# Designing a minibinder against a Nudix hydrolase domain

A tryptophan, set in a loop between an aspartate and a glutamate, is the most distinctive residue of this site. The target is a Nudix hydrolase domain-containing protein from Verrucomicrobiota, and the binder is an 86-residue, four-helix miniprotein. All structures and binding outcomes here are computational predictions, not experimental measurements.

Target sequence: MALPSTSPPPNTPKRIRPVISCLLKHKDEILILKRSKLVGSFQGYWSCISGYMEKEEDPLETAYREVLEETRMPKEEISNHLLEGPFYSEAADVVFEAHWVLMETKIKRIVLDWEHEDCQWINSKKIPMEKVVPWLPTLIEYLLAKAEDI

Starting binder: MSKKQKRIVNKIKNQYRNAEKGLEEAKEFYGEDSDVVKIAEKELEQLEEIIKEIKEAESDKEAKEKLLDFGEKHSGVGPYLLLAFQ

A model of the two together, with the target as the first chain:
């Protein structure tokens, strides 16, 4: 899969909706989460932490909030981060401004909220091929490659 | 409530029970005044609200629409990012 554009589409509606996707990493393992039957899309698919940026938030603030909401992992357990993007994608009347975040964690304890029905720490080289949201492999490969450059 | 509405409510009640256990664990691990506990309490309130809305729905179609709206309101934008990535 190719990376999305780094610039907004020039001749599209002007409504831009900022979002984050966050990959948690502990040593050589990454966290994938299985979307529950209560979410609006891709029910039962493996994904990562994601959410809309709220008014006045920057992407890192959003990522900390969504991590806390979806896994109960507090900011104090996050030892390092990498912020990439924004990347732009277009649907119907909205342009999504996606920010990709990698966070290194001190611990692996996860307590899910209702948005996810399961989670798994996996070796970063063994991404499951079934019922995986299509952007997840590209997001993982990109962020892990960027982390190796640091 | 219709049979389908009852099934939906029962599935959400399973999540509510899990959230209650998670809240008690959060109180023990992080303390009753922690942000973790505040977030866990917010989750219970959200689940109570959607249960009420499903019970009050006048049709299976309305109940399904309320559940979909709930999921979209509180979940990420994965589907739109997916479409653009392709």
């Amino acid at each position: 899969m190719a990376l999305p554009s780094t610039s907004p589409p020039p001749n599209t509606p002007k409504r831009i909706r900022p979002v984050i996707s966050c990959l948690l990493k502990h040593k050589d393992e990454i966290l994938i989460l299985k979307r529950s039957k209560l979410v609006g899309s891709f029910q039962g698919y493996w994904s990562c932490i994601s959410g809309y940026m709220e008014k006045e938030e920057d992407p890192l603030e959003t990522a900390y909030r969504e991590v806390l909401e979806e896994t109960r992992m507090p900011k104090e357990e996050i030892s390092n981060h990498l912020l990439e993007g924004p990347f732009y994608s277009e649907a119907a009347d909205v342009v999504f401004e996606a920010h990709w975040v990698l966070m290194e964690t001190k611990i692996k304890r996860i307590v899910l909220d209702w948005e996810h029905e399961d989670c798994q720490w996996i070796n970063s080289k063994k991404i499951p091929m079934e019922k995986v949201v299509p952007w997840l492999p590209t997001l993982i490969e990109y962020l892990l490659a960027k982390a190796e450059d640091i | 409530m219709s049979k389908k509405q009852k099934r939906i409510v029962n599935k959400i009640k399973n999540q509510y029970r899990n959230a209650e256990k998670g809240l008690e664990e959060a109180k023990e691990f992080y303390g009753e005044d922690s942000d973790v506990v505040k977030i866990a309490e917010k989750e219970l309130e959200q689940l109570e609200e959607i249960i009420k809305e499903i019970k009050e729905a006048e049709s299976d179609k309305e109940a399904k629409e309320k559940l979909l709206d709930f999921g979209e309101k509180h979940s990420g934008v994965g589907p739109y990012l997916l479409l653009a990535f392709q």

At the start, binder helix 1 touches the target's Leu38, Pro74 and Arg109. Helix 2 lies along target Leu68, Glu69 and Arg72 and joins helix 3 around target Trp114. The following loop and helix 4 reach target Val19, Tyr52, Phe96 and Trp135.

Each step makes one or more replacements in the parent sequence, the best design so far, and is compared with it.

## Step 1: H74T

H74T is expected to reduce affinity. Binder His74, in helix 3, rests against target Trp114, and with threonine the model finds no reliable binding arrangement. A short, branched side chain probably cannot reproduce the contact between the rings. The parent sequence stays.

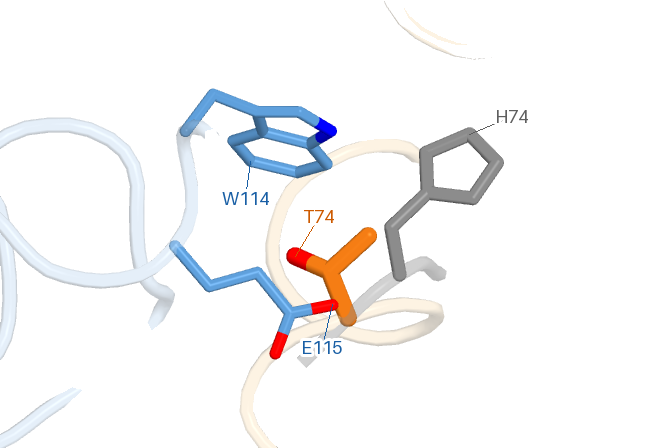
H74T near target Trp114 and Glu115, with the old side chain gray, the new one orange and target residues blue. Throughout, dashed lines are the polar contacts of just the one model drawn; some don't hold up in repeat predictions, and the text doesn't count them.

## Step 2: G78I and L82N

Together, G78I and L82N give a predicted loss and are dropped. Binder Gly78, in the loop before helix 4, only grazes target Phe42, while binder Leu82 lies against it. The variant cannot be placed with confidence, so either added bulk in the loop or a polar amide in place of leucine could be responsible.

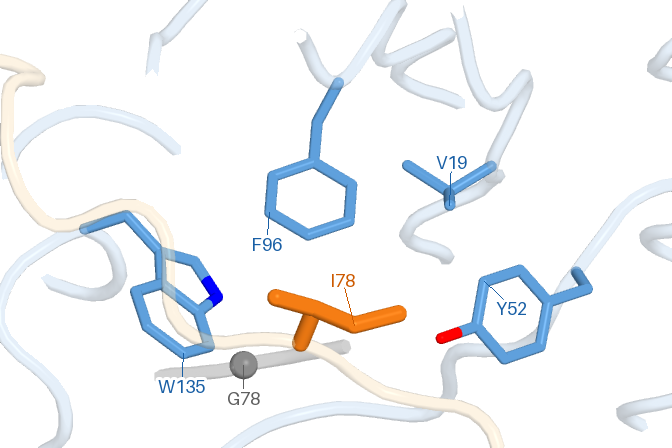
G78I with target Val19, Tyr52, Phe96 and Trp135.

## Step 3: Q46H

With Q46H, predicted binding is reduced. Binder Gln46, in helix 2, hydrogen-bonds to target Trp114, and the histidine variant has no dependable placement. Histidine can also form hydrogen bonds, but its rigid ring may not reach the same spot. Glutamine stays.

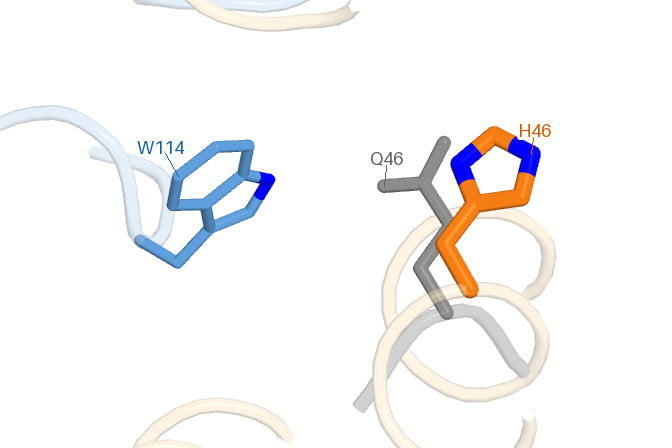
Q46H beside target Trp114.

## Step 4: A26L and I39V

The pair A26L and I39V ranks better and becomes the parent sequence. In binder helix 1, Ala26 has no steady contact, whereas leucine reaches target Arg72. In helix 2, valine keeps isoleucine's contacts with target Leu68 and Glu69 and adds Arg72. Binder Val36 also picks up target Leu68.

Arginine's charged tip sits on a hydrocarbon stem, which nonpolar side chains can cover. That may explain the gain, though neither replacement is tested alone.

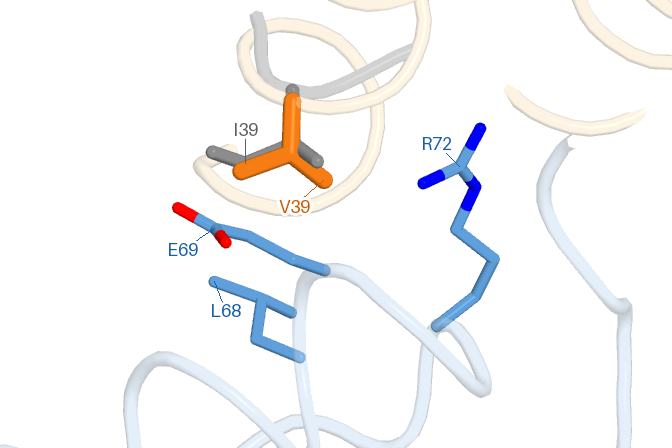
I39V with target Leu68, Glu69 and Arg72.

## Step 5: V36I, S75L, V77Q and F85M

Combining V36I, S75L, V77Q and F85M brings a large predicted loss, and the set is discarded. In the parent sequence, binder Val36 touches target Leu68 and Pro74, Ser75 touches target Glu115, and Val77 touches target Tyr52. Binder Phe85 has no steady partner.

The variant's position is uncertain. Leucine beside a carboxylate, glutamine in a nonpolar contact and extra bulk at binder position 36 are all plausible costs.

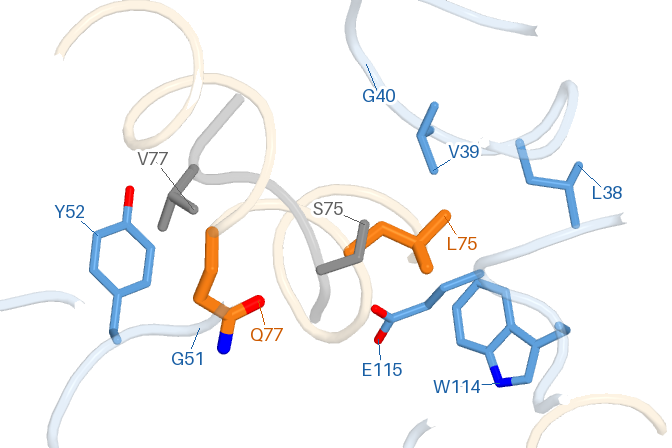
V77Q and S75L near target Tyr52, Trp114 and Glu115.

## Step 6: K42L and L47Q

K42L with L47Q, both in helix 2, ranks worse and is not kept. Binder Lys42 brushes target Glu69, while leucine there has no stable contact. Binder Gln47 still meets target Trp114, but offers the ring a more polar surface than leucine does. The binder shifts, its Leu26 gaining target Val111 and its Val39 losing target Arg72. Either replacement could contribute.

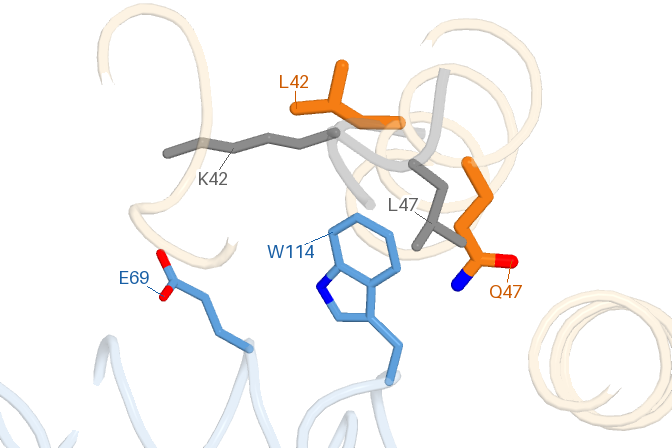
L47Q and K42L with target Glu69 and Trp114.

## Step 7: G78P

G78P leaves predicted binding essentially unchanged. The binder's loop glycine has no steady contact, whereas proline nestles against target Val19, Tyr52 and Phe96. Its nonpolar ring suits those neighbors, yet the added contacts bring no clear benefit. The parent sequence keeps glycine.

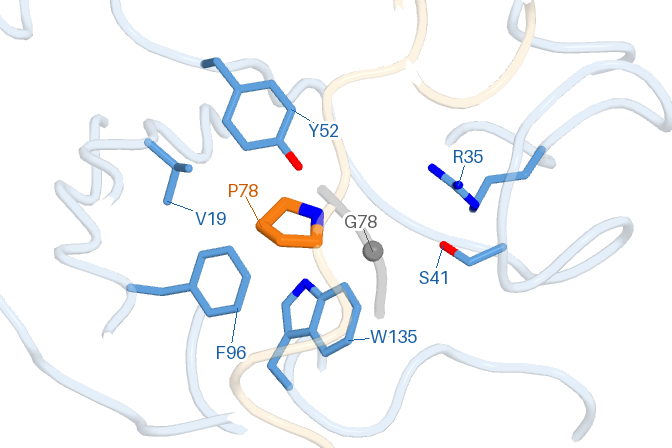
G78P among target Val19, Tyr52, Phe96 and Trp135.

## Step 8: L82V

L82V ranks about the same and is not adopted. Binder Leu82, in helix 4, has no persistent contact in the current parent sequence, and valine reaches target Val19 and Phe96. As in step 7, touching this hydrophobic patch is not enough to improve the prediction.

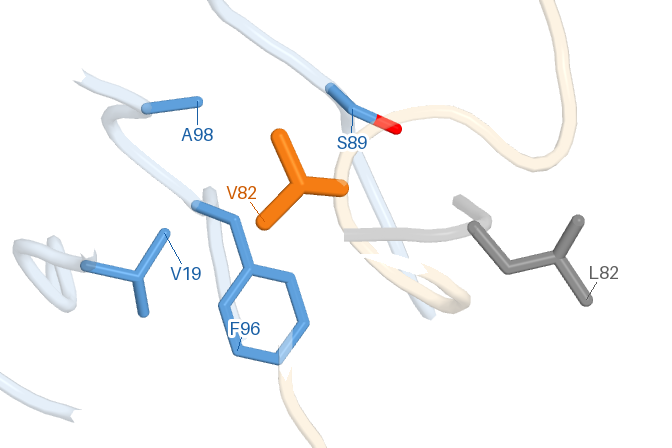
L82V near target Val19 and Phe96, with the old binder superimposed on the new pose.

## Step 9: E72R, S75Y, P79M and Y80F

Predicted binding is reduced by E72R, S75Y, P79M and Y80F together. Binder Arg72, like the glutamate before it, only skims target Tyr52. Binder position 75 trades target Glu115 for Ser41 and Tyr52. In helix 4, previously unengaged positions now touch the target: Met79 grazes Trp135, and Phe80 meets Ser89, Phe96 and Ala98, with a backbone hydrogen bond to Ser89.

The binder moves, its His74 bonding to target Glu115 and its Val39 leaving target Arg72. The new contacts apparently fail to repay that rearrangement, and the parent sequence stands.

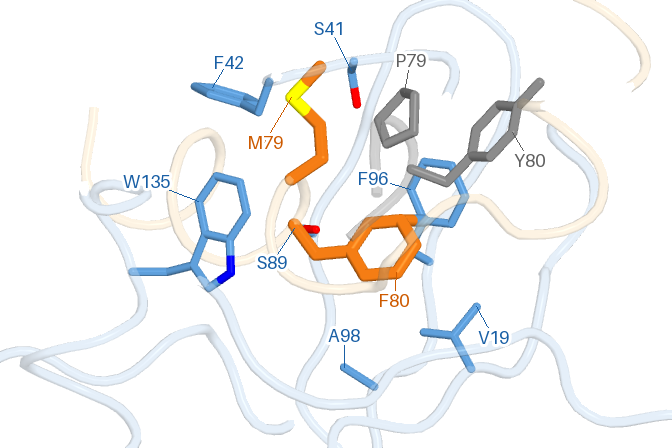
Y80F and P79M near target Ser89, Phe96, Ala98 and Trp135, with the old binder superimposed on the new pose.

## Step 10: L26F, L47F, L67M and F85S

The set L26F, L47F, L67M and F85S ranks far worse and is dropped. Binder Phe26 keeps target Arg72 and adds Val111, Phe47 stays on target Trp114, Met67 remains marginal at target Leu38, and Ser85 finds target Pro134. Elsewhere, binder Gln15 loses target Trp114 and binder Val36 loses target Pro74.

The contacts hardly explain so large a loss. The new rings may crowd the interface or the binder's own core.

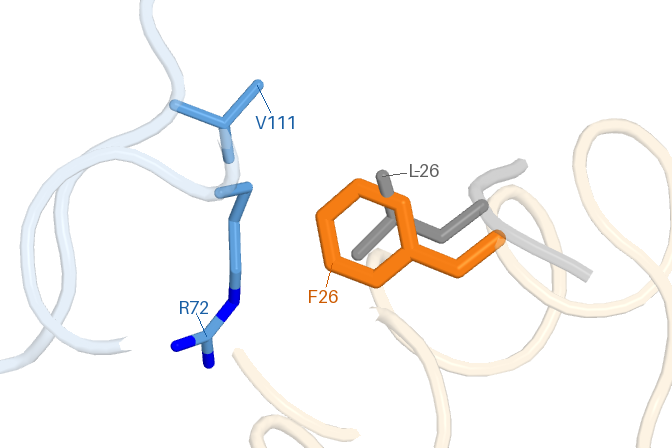
L26F with target Arg72 and Val111.

## Step 11: L67Y, F70M, E72L and A84E

L67Y, F70M, E72L and A84E make no clear difference to predicted affinity and are not carried forward. In binder helix 3, Tyr67 firms up leucine's faint contact with target Leu38 and hydrogen-bonds to the backbone of target Lys37. Binder Met70 keeps target Trp114 and adds Leu38, Leu72 stays peripheral, and Glu84 newly reaches target Pro134.

These gains may be offset as binder Val39 loses target Arg72 and binder Leu47 loses target Trp114.

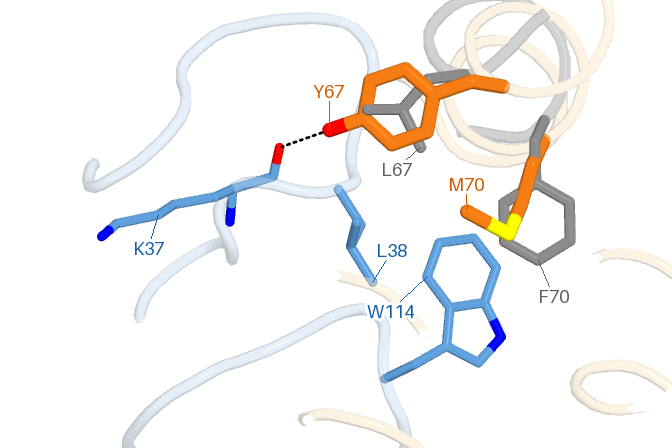
L67Y and F70M with target Lys37, Leu38 and Trp114.

## Step 12: E72A and P79L

E72A plus P79L is expected to reduce affinity, so the parent sequence stays. Alanine gives up binder Glu72's faint contacts with target Gly40 and Tyr52. Binder Leu79 just reaches target Ser41, and binder Gly76 gains a backbone hydrogen bond to target Tyr52. These small changes do not explain the loss, though proline may help shape the start of helix 4.

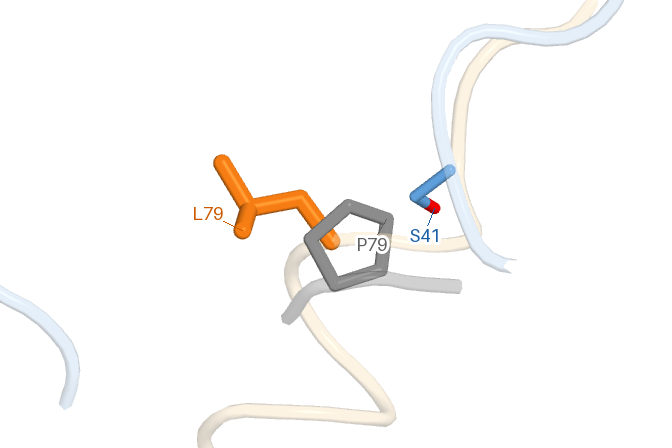
P79L beside target Ser41.

## Step 13: K11L and F29R

K11L and F29R, both in helix 1, yield a predicted gain and enter the parent sequence. Binder Lys11 has no steady contact, while leucine meets target Leu38, as binder Gln15 now does too. Binder Arg29 lies against target Arg109, as phenylalanine did, but brings like charges together.

The leucine pairing is the easier benefit to rationalize. Arginines can stack despite their charge, however, and the two effects are not separated.

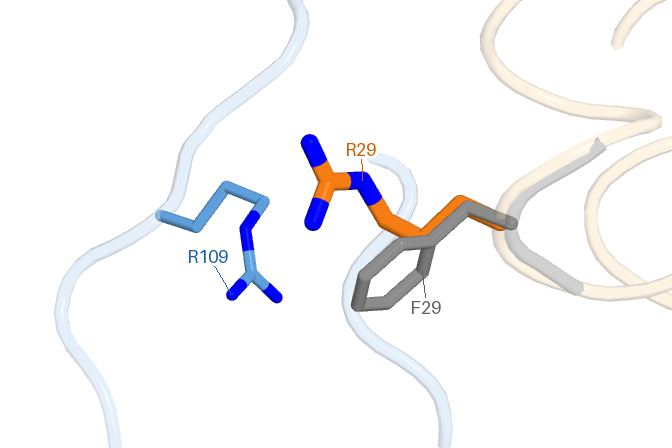
F29R beside target Arg109.

## Step 14: R29K, A40W, G71S and L82S

With R29K, A40W, G71S and L82S, predicted binding falls sharply and the set is rejected. In the parent sequence, binder Arg29 adjoins target Arg109. The other contacts are light: binder Ala40 with target Arg72, Gly71 with target Leu38, Gly40 and Trp114, and Leu82 with target Pro134 and Trp135.

No trustworthy complex emerges. Tryptophan may be too large for alanine's place, but the cause is unresolved.

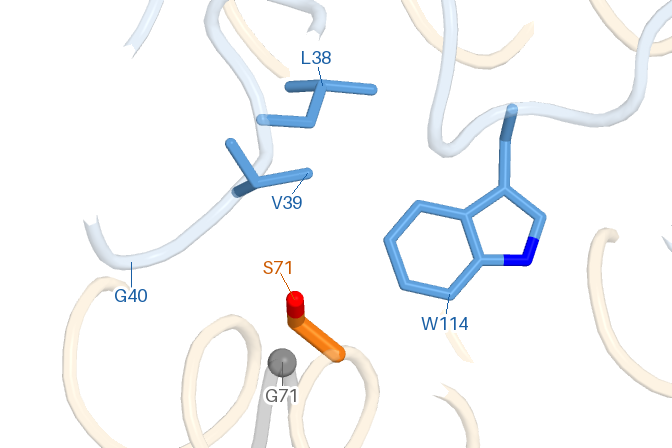
G71S with target Leu38, Val39, Gly40 and Trp114.

## Step 15: V39L, E72W, H74M and G78Y

V39L, E72W, H74M and G78Y together rank far worse and are discarded. Binder Leu39 retains target Leu68, Glu69 and Arg72, and Met74 retains target Trp114. The new binder Trp72 and Tyr78 find no steady partners.

The binder shifts: its Gln15 leaves target Leu38 and bonds to the backbone of target Trp114 and His116, while its Val36 loses target Pro74. Added bulk may spoil the fit even where the partners stay the same.

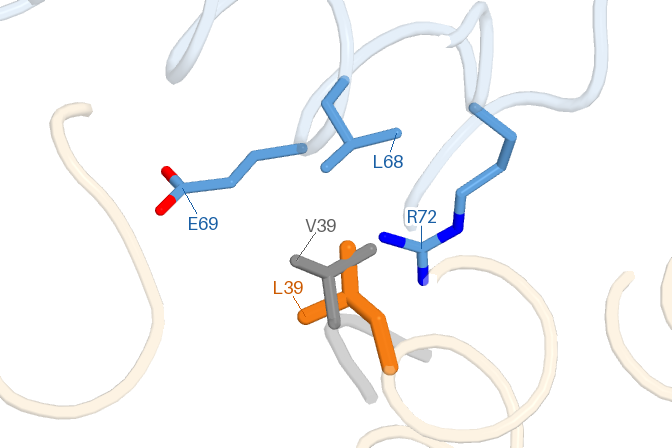
V39L with target Leu68, Glu69 and Arg72.

## Step 16: V36P

V36P is expected to enhance affinity and joins the parent sequence. Near the start of binder helix 2, proline keeps valine's contacts with target Leu68 and Pro74 and adds Arg72. Proline is often well tolerated in a helix's first turn, and its compact ring may let the binder settle more snugly.

As the binder repositions, its Glu25 forms a salt bridge with target Arg109 and its Leu26 reaches target Val111. Binder Ile12 takes over target Leu38 from Leu11 and Gln15.

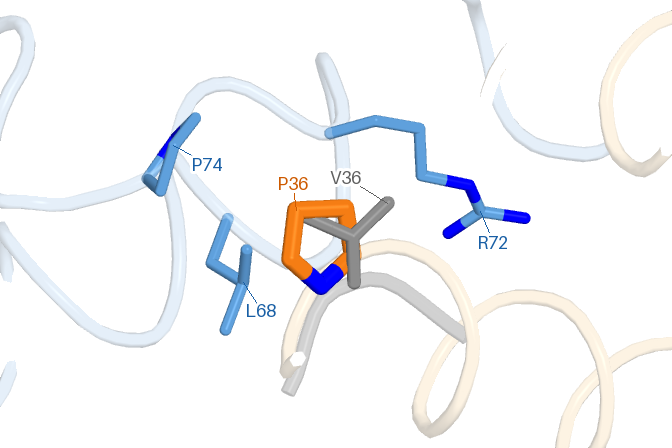
V36P with target Leu68, Arg72 and Pro74.

## Step 17: P36I

P36I produces a large predicted loss, and proline stays. Isoleucine touches the same target residues, Leu68, Arg72 and Pro74, but the binder moves. Its Leu26 loses target Val111, Tyr30 loses target Pro74, and Asp35 loses target Leu68, despite some gains elsewhere.

With proline ranking above valine, and isoleucine far below proline, this position appears to favor a compact shape over greater hydrophobic bulk.

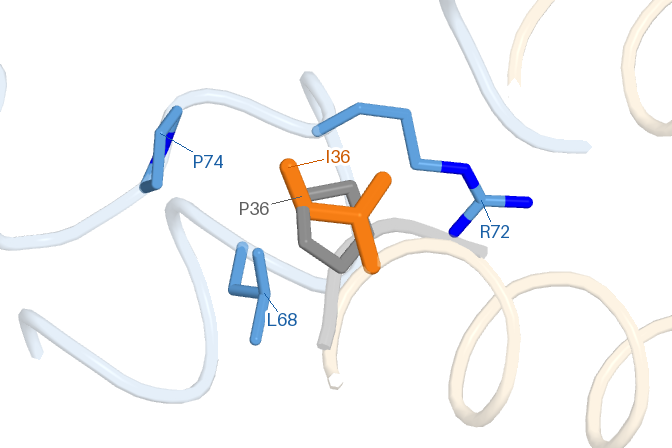
P36I with target Leu68, Arg72 and Pro74.

## Step 18: A40S, G71Q, Y80K and L81D

Predicted binding is improved by A40S, G71Q, Y80K and L81D, which are all carried forward. Binder Ser40, like alanine, only brushes target Arg72. Binder Gln71 hydrogen-bonds to the backbone of target Leu38, beyond glycine's reach. In helix 4, Lys80 gives up tyrosine's contacts with target Val19, Tyr52 and Phe96, while Asp81 exchanges leucine's contact with target Trp135 for a hydrogen bond to Tyr52.

Binder Leu11 and Gln15 also regain target Leu38, and Gln15 bonds to the backbone of target Trp114. Well-placed polar groups seem to outweigh the lost hydrophobic contacts, though no single replacement can be credited.

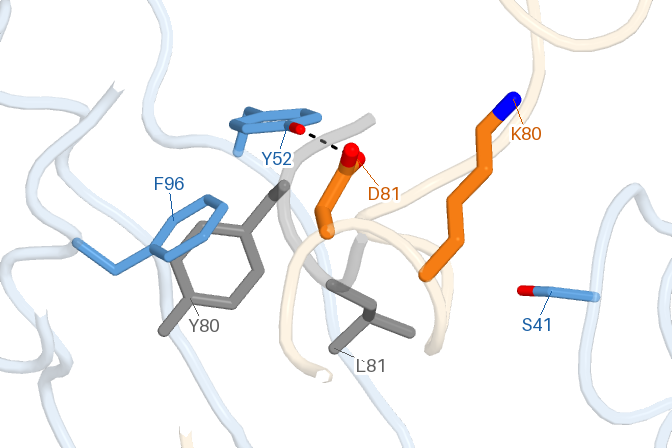
Y80K and L81D near target Ser41, Tyr52 and Phe96, with the old binder superimposed on the new pose.

## Step 19: E43Y

E43Y ranks worse and is not kept. Binder Glu43, in helix 2, forms a salt bridge with target Arg72 while sitting close to the like-charged target Asp113. Tyrosine preserves the contacts with Asp113 and Trp114, including the hydrogen bond to the Trp114 backbone, but loses the salt bridge. Binder Gln15 also loses target Leu38 and its bonds to the backbone of target Trp114 and His116. The ion pair seems worth the nearby repulsion.

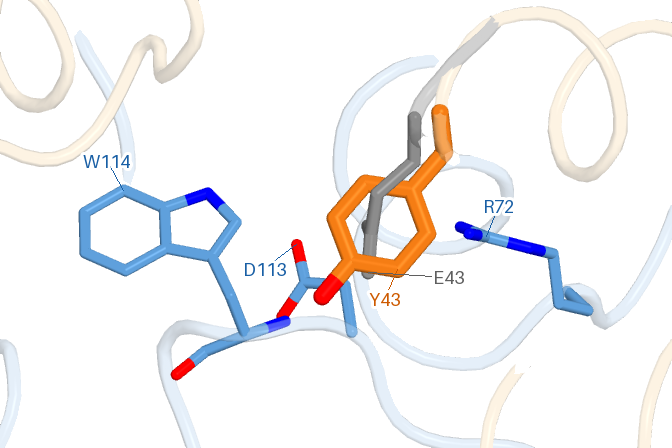
E43Y with target Arg72, Asp113 and Trp114.

## The resulting design

The best design is that of step 18, carrying K11L, A26L, F29R, V36P, I39V, A40S, G71Q, Y80K and L81D. It ranks far better than the start, and its interface is predicted with confidence.

Final binder: MSKKQKRIVNLIKNQYRNAEKGLEELKERYGEDSDPVKVSEKELEQLEEIIKEIKEAESDKEAKEKLLDFQEKHSGVGPKDLLAFQ

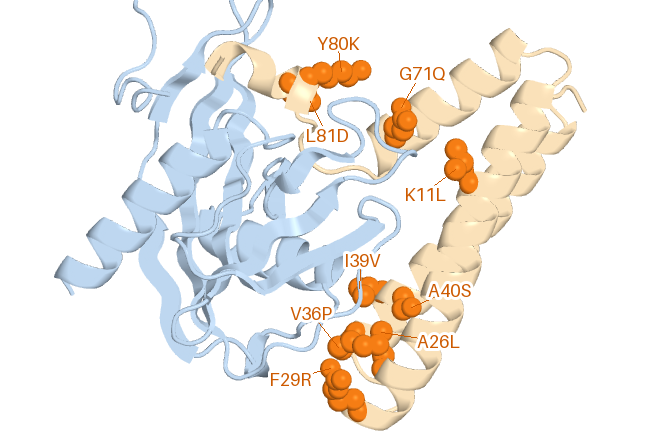
The final complex, with the target pale blue, the binder pale orange and side chains that differ from the start as orange spheres.

## What this target wants from a binder

Around target Trp114, the predictions favor nonpolar contact from binder Leu47 and Phe70, with backbone hydrogen bonds from Gln15 and Glu43. Binder Gln46 and His74 are worth keeping too: although neither is a steady contact in the final model, the one replacement tried at each reduces predicted binding.

Around target Leu68, Arg72 and Pro74, the predictions favor compact side chains at binder positions 36 and 39, leucine at 26 and an acid at 43 to pair with the arginine. Proline at 36 is the only gain traced to a single replacement.

The remaining preferences come from combined changes and are less certain. Target Leu38 suits aliphatic side chains at binder positions 11 and 12, with glutamine at 71 bonding to its backbone. Target Tyr52 suits a hydrogen-bond acceptor at binder position 81, and target Arg109 pairs with binder Glu25.

The predictions argue against isoleucine at binder position 36, losing the charge at 43 and, more tentatively, adding bulky aromatics at 26, 40 or 47. Extra contact with target Val19 and Phe96 brings no clear predicted gain.